Our target was a PilT domain protein from Pseudomonadota, possibly one domain of a longer protein, and our binder was an antibody Fv, numbered sequentially along each chain.

The target sequence: MGSGVGPLNFILDTNAVIYLQKGLLDETLPHGRIAISMISEIELRGFPGLVTDQETRLLRFLDSIQIIGLSHDIKEEAIRLRRDHRLKLPDAIIAATAITYGAVLLSNDEHLHGVTGLNCRKLALKQ

The starting antibody: VH: EVQLQESGAELMKPGASVKISCKATGYVFTSYAMEWIKQRPGHSLEWIGEISPRKGKAYYNEKVKGKVTFTADASSNTAYMQLSSLTSEDSAVYYCARDFFLFAYWGQGTTLTVSS VL: DIELTQSPATLSVTPGDSVSLSCRASQSIDNHLHWYQQKSHESPRLLIKYASTLMSGIPSRFSGSGSGTDFTLSINSVETEDFGVYFCQQSEGLQYTFGGGTKLDIK

Backbone model:
Amino acid sequence: MGSGVGPLNFILDTNAVIYLQKGLLDETLPHGRIAISMISEIELRGFPGLVTDQETRLLRFLDSIQIIGLSHDIKEEAIRLRRDHRLKLPDAIIAATAITYGAVLLSNDEHLHGVTGLNCRKLALKQ
Amino acid sequence: EVQLQESGAELMKPGASVKISCKATGYVFTSYAMEWIKQRPGHSLEWIGEISPRKGKAYYNEKVKGKVTFTADASSNTAYMQLSSLTSEDSAVYYCARDFFLFAYWGQGTTLTVSS
Amino acid sequence: DIELTQSPATLSVTPGDSVSLSCRASQSIDNHLHWYQQKSHESPRLLIKYASTLMSGIPSRFSGSGSGTDFTLSINSVETEDFGVYFCQQSEGLQYTFGGGTKLDIK
């Protein structure tokens, strides 16, 4: 694992961020470059009933992690994934982001573990 | 292996300013906030605040607002804390630390002594 | 700010004794409570995260329990290397805070 600026290594899906915030992970996050899709930011910040303190803590976390927008290449890959794997749009964009960057998607979603071209790894959860 | 290497001990006079550094190795510097913690002799630990190296954005404990400034230099993987208008209350060990919501990795500490 | 009150302030024990250290929060912090050990002239060391999750490399004689406002760190059969100061820290509030510490001394 190199120091400094390097290629993107890991993408967290939305639930992985939630597990981290709630203390449900039975492991530490890997040491490489970690990012999330802007879809995950939308899902996290758009949660109905998010109170001011929760939003402030979330924004502090989001300021520290790289957030990847929707590029042309991600869009085209997401189109393929929706057609070939029948993924819902949020999942398709998150998976397409990982594929486009050659990153490992950290996700416990079983549908994502069957996606062609996606390197997907489960996170250990507390029992 | 994650390592946080802090700058050396400082002996300062009241009214001066000091800048403490924390050089990070073993992980991607811009992927995590850097936390700063103060410990006065015989006292507990006090969270001072954090900086996002990616954005250069800092969040401060309200009790130290105006005293402390955080900066980060992504090209050297180094975070900085500047303390201004030093008083004897600023004499402490200052730690940098890392992880989300908690402190899994710590620097070795920088001892600051402010004496007249 | 959320205050954390640790008790007792000092606990003197003989190696082999089992001990419990208390941390009480001034308001509910769910499970967002973390425990640290600090030995003389060293940086703090994270032992337990989120009330009960033991960090890798920490001996299994350490355990944590509690939620809401009352939390306990337990050391089953204290060893000589366990003497030092133990701090709790909460991450529920916007301002992270630490307890005052419990010093574990040899009797």

The site took in helical residues from Leu20 to Lys22 and from Asp53 to Ser64, together with neighboring loops. Nothing was measured at the bench: every structure and every effect on binding came from a model. Each candidate was compared with the parent sequence, meaning the best design up to that point.

We began in CDR-H2 with heavy-chain K57R, where the lysine formed a salt bridge with the target's Asp63. Predicted binding was about the same, so the parent sequence stayed. Arginine kept the bridge and added some packing against Asp63, suggesting that either positive side chain could serve.

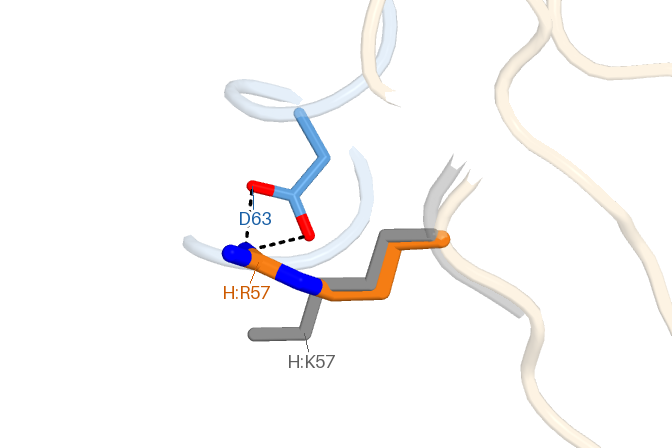
Heavy-chain K57R beside the target's Asp63, with the old side chain gray, the new one orange and target residues blue. Dashes in these pictures mark polar contacts in a single prediction; some don't hold up in repeat predictions, and the text doesn't count them.

Nearby, heavy-chain K55N replaced a lysine that both leaned on and paired with that same aspartate. This candidate was expected to bind much as before and was set aside. Asparagine hardly reached Asp63, and heavy-chain Ser52 lost its hydrogen bond to the Asp63 backbone. Perhaps heavy-chain Lys57 supplied enough positive charge to cover the loss.

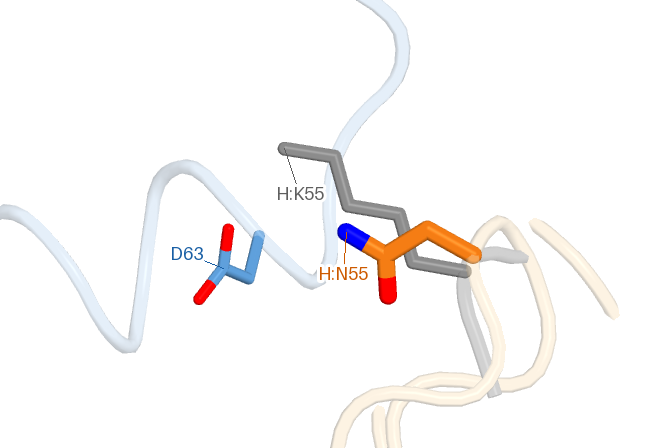
Heavy-chain K55N and the target's Asp63.

Over in CDR-L3 came light-chain L94V. The leucine rested against the target's Asp53 and Thr56, while its backbone hydrogen-bonded to Arg60. The result was expected to be a stronger binder and became the parent sequence. Valine made the same contacts, so they did not explain the gain, though a shorter, branched side chain may have fitted more easily.

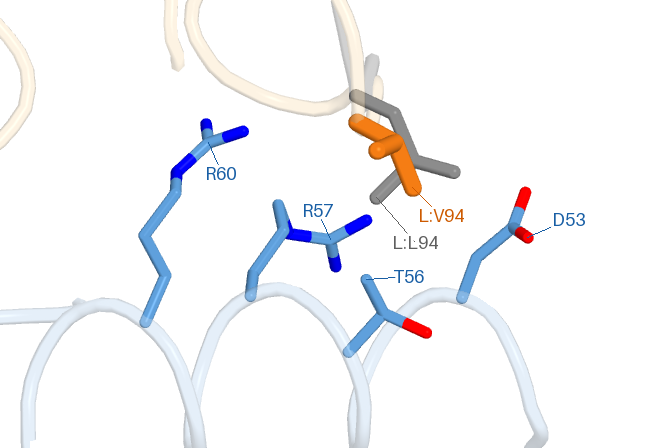
Light-chain L94V with the target's Asp53, Thr56, Arg57 and Arg60.

Heavy-chain S31Q changed a CDR-H1 serine that only grazed the target's Gly32, Arg33, Ile34, Ser64 and Ile65. The model pointed to a stronger binder, and the mutation was carried forward. Glutamine lay against Ile34 and hydrogen-bonded to its backbone. Its extra length probably brought a polar group to a partner that serine could not reach.

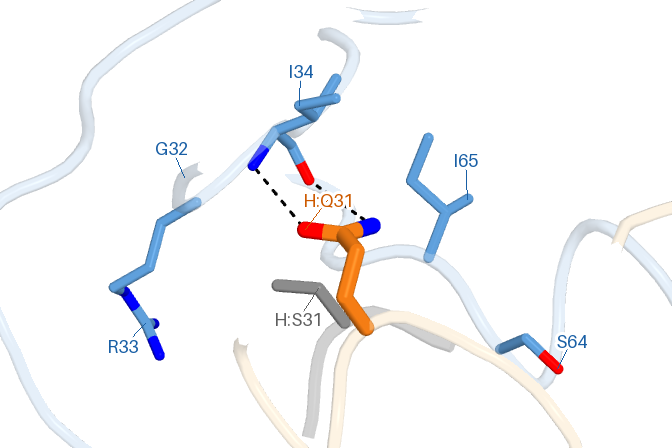
Heavy-chain S31Q among the target's Gly32, Arg33, Ile34, Ser64 and Ile65.

Next door, heavy-chain Y32K replaced a tyrosine that just brushed the target's Leu29 and Ser64. We got a candidate expected to be a much weaker binder, and it was dropped. Lysine kept only a faint touch on Ser64, although other heavy-chain residues gained packing: Gln31 on Arg33, Phe100 on Ile65 and Phe101 on Leu20. These contacts hardly accounted for the decline. The ring may have supported the antibody's loops, or a charge may have been unwelcome there.

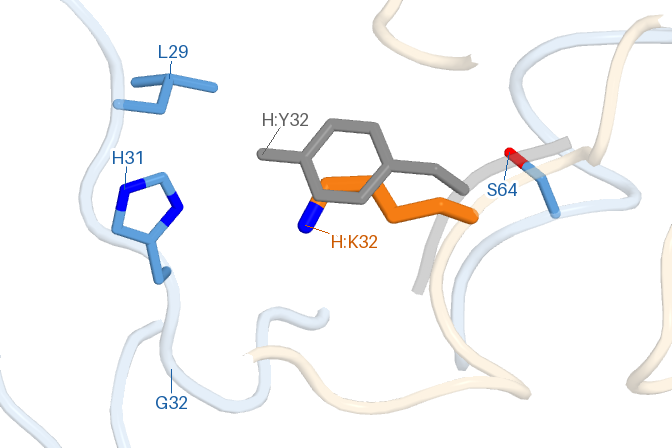
Heavy-chain Y32K near the target's Leu29, His31, Gly32 and Ser64.

In CDR-H3, heavy-chain F101Y added a hydroxyl to a ring that sat against the target's Gln21 and Phe61. Expected binding barely moved, and phenylalanine stayed. Tyrosine hydrogen-bonded to Gln21 and packed against it and Arg57, but the Phe61 contact disappeared, as did a backbone hydrogen bond from light-chain Ser91 to Arg57. The gains and losses plausibly cancelled.

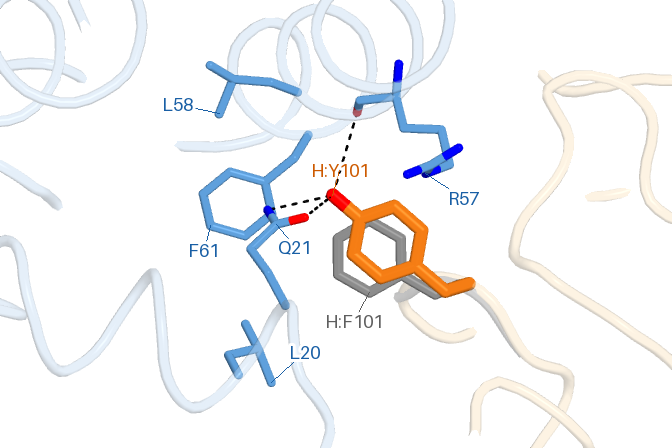
Heavy-chain F101Y with the target's Leu20, Gln21, Arg57, Leu58 and Phe61.

Back in CDR-H1, heavy-chain A33P altered an alanine that scarcely met the target's Ser64. This one was expected to be a stronger binder, and it became the new parent sequence. Proline touched Ser64 just as lightly, and light-chain Ser91 lost its backbone hydrogen bond to Arg57, so contacts offered no explanation. Proline restricts the backbone and might have held the loop in a useful shape.

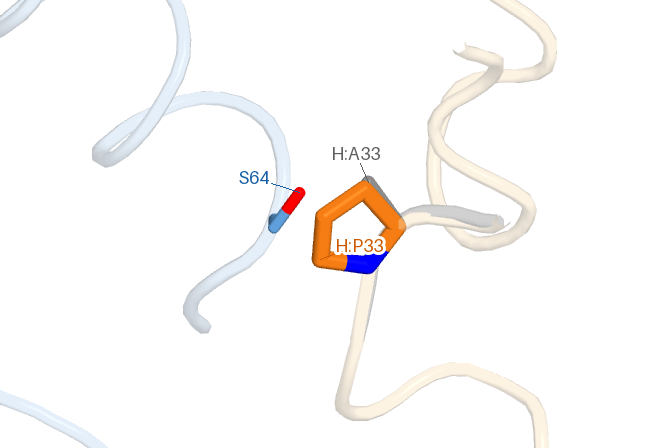
Heavy-chain A33P beside the target's Ser64.

Heavy-chain Y59G removed a CDR-H2 tyrosine that lay along the target's Arg60 and hydrogen-bonded to Asp63. A far weaker binder was predicted, so the tyrosine was retained. Glycine made no lasting contact, and heavy-chain Trp47, in the framework, also lost its packing on Arg60. The tyrosine had likely been doing double duty, cradling the arginine with its ring and engaging the aspartate with its hydroxyl.

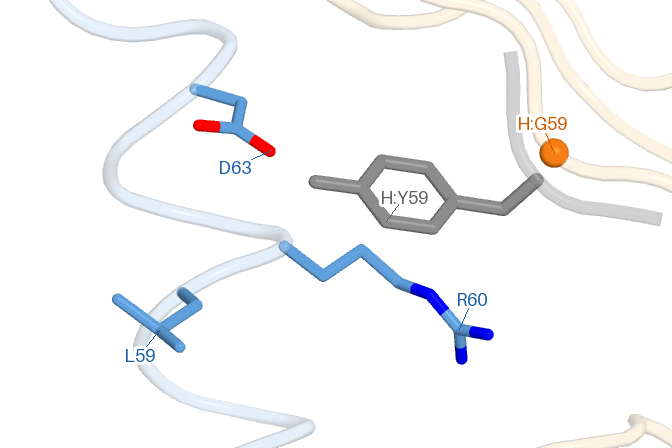
Heavy-chain Y59G with the target's Leu59, Arg60 and Asp63.

Heavy-chain Q31F then revisited the glutamine that packed on the target's Ile34 and bonded to its backbone. The candidate was expected to be a much weaker binder and went no further. Phenylalanine spread across Leu8, Arg33, Ile34 and Gln66 but could not make the hydrogen bond. Meanwhile, heavy-chain Val28 lost its packing on Gly32, and heavy-chain Phe100 came off Leu29. Taken with serine, this suggested that the position rewarded reach combined with a polar tip, rather than bulk alone.

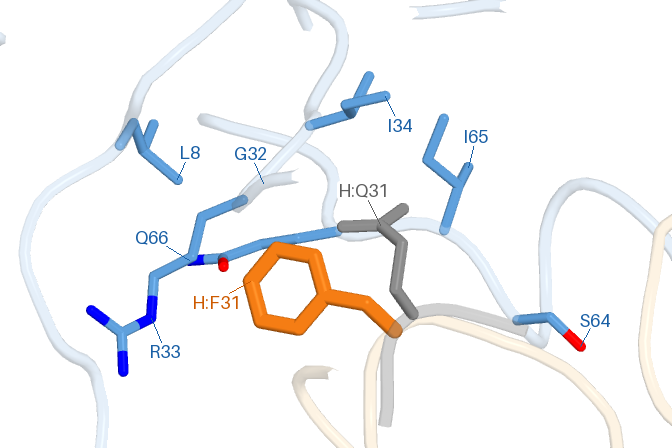
Heavy-chain Q31F amid the target's Leu8, Arg33, Ile34 and Gln66.

In CDR-L2, light-chain Y50Q replaced a tyrosine that covered the target's Lys22 and Gly23 and hydrogen-bonded to the Leu20 backbone. Here the expectation was a weaker binder, and the parent sequence stood. Glutamine held on to Gly23 alone. Light-chain Asn31 and His32 lost their hydrogen bonds to the backbones of Lys22 and Gln21, respectively, although His32 gained packing on Lys22 and light-chain Thr53 on Lys126. The ring probably helped align this polar network.

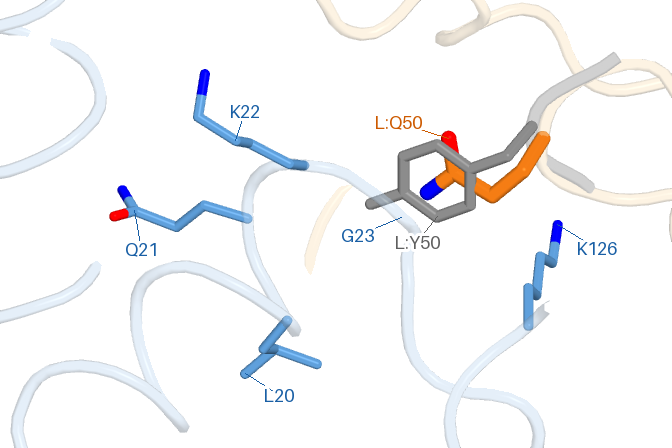
Light-chain Y50Q with the target's Leu20, Gln21, Lys22, Gly23 and Lys126.

Light-chain S91G trimmed a CDR-L3 serine that by now only skimmed the target's Arg57. Predicted binding was essentially unchanged, and the mutation was not kept. Glycine was equally marginal in its contact, which suggested that the serine side chain contributed little.

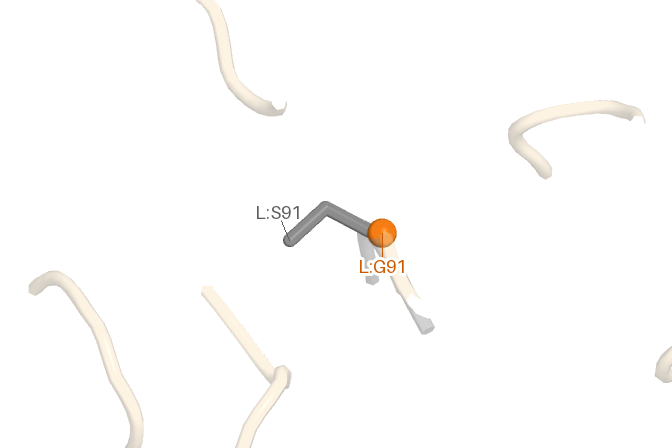
Light-chain S91G, with no target residue close enough to be drawn.

Heavy-chain S52R changed a small CDR-H2 residue that nestled against the target's Asp63 and hydrogen-bonded to its backbone. It was expected to make a far weaker binder and was discarded. Arginine packed on Arg60 and Asp63 and hydrogen-bonded to Ser64 and the Arg60 backbone, but it also put positive charge next to Arg60. Heavy-chain Glu50, Arg54 and Lys55 lost their packing on Arg60, Ile65 and Asp63, respectively. Crowding and repulsion likely outweighed the new bonds.

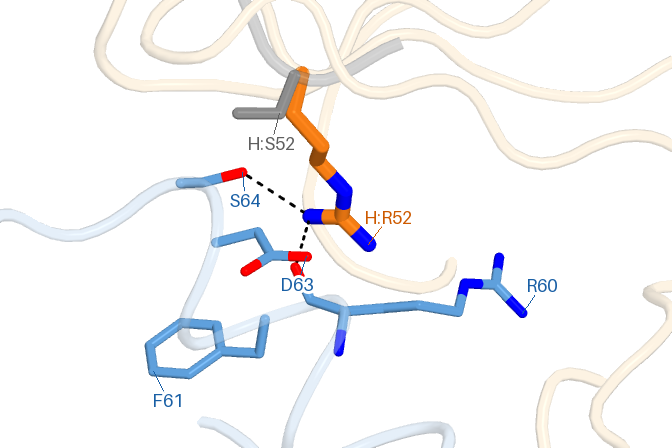
Heavy-chain S52R against the target's Arg60, Phe61, Asp63 and Ser64.

With light-chain S91D, we returned to the serine at the fringe of the target's Arg57. The candidate was expected to be neither stronger nor weaker, so serine remained. Aspartate formed a salt bridge with Arg57, and its backbone hydrogen-bonded there too, but light-chain His32 and Tyr50 lost their bonds to the backbones of Gln21 and Leu20. This looked like an even trade at a tolerant position.

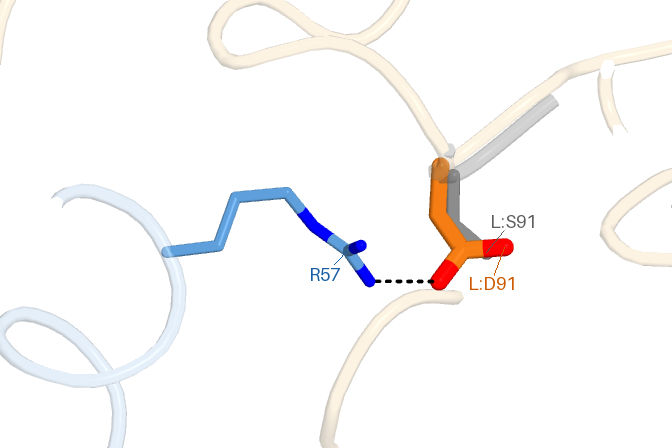
Light-chain S91D and the target's Arg57.

Heavy-chain F100M replaced a CDR-H3 ring that pressed against the target's Leu29 and Phe61. The prediction was a much weaker binder, and phenylalanine was kept. Methionine reached Phe61 but not Leu29, while light-chain Asn31 and Tyr50 lost their hydrogen bonds to the backbones of Lys22 and Leu20. A flexible chain, though hydrophobic, apparently could not span this patch as a broad ring did.

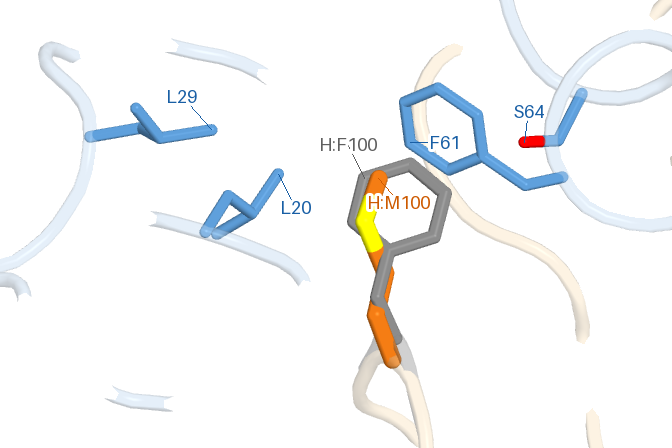
Heavy-chain F100M with the target's Leu20, Leu29, Phe61 and Ser64.

The best design overall combined heavy-chain S31Q+A33P with light-chain L94V. It was expected to be a much stronger binder than the starting antibody, and its interface was modelled with confidence.

Its sequences: VH: EVQLQESGAELMKPGASVKISCKATGYVFTQYPMEWIKQRPGHSLEWIGEISPRKGKAYYNEKVKGKVTFTADASSNTAYMQLSSLTSEDSAVYYCARDFFLFAYWGQGTTLTVSS VL: DIELTQSPATLSVTPGDSVSLSCRASQSIDNHLHWYQQKSHESPRLLIKYASTLMSGIPSRFSGSGSGTDFTLSINSVETEDFGVYFCQQSEGVQYTFGGGTKLDIK

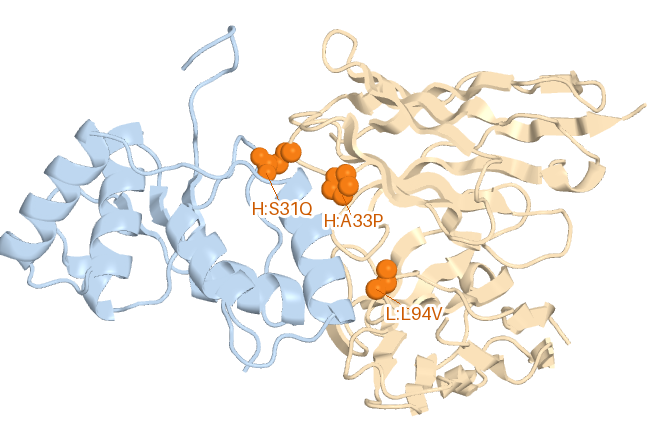
The final complex, with the target pale blue, the binder pale orange and the side chains that differ from the start as orange spheres.

So what did this target want? The predictions favored phenylalanine at heavy-chain 100 for the target's Leu29 and Phe61, and accepted either aromatic tested at heavy-chain 101. Around Arg60 and Asp63, they favored heavy-chain Tyr59 and a small Ser52, with heavy-chain Glu50 and Lys57 supplying opposite charges. Exposed target backbone suited polar groups that could reach it: heavy-chain Gln31 at Ile34 and light-chain Tyr50 at Leu20. Heavy-chain Tyr32 and Pro33 and light-chain Val94 were also preferred, for less clear reasons, while heavy-chain 55 and light-chain 91 tolerated the changes tried. The predictions argued against giving up the rings at heavy-chain 32, 59 and 100 or light-chain 50, putting a bulky hydrophobe at heavy-chain 31, or crowding the target's Arg60 with another positive charge.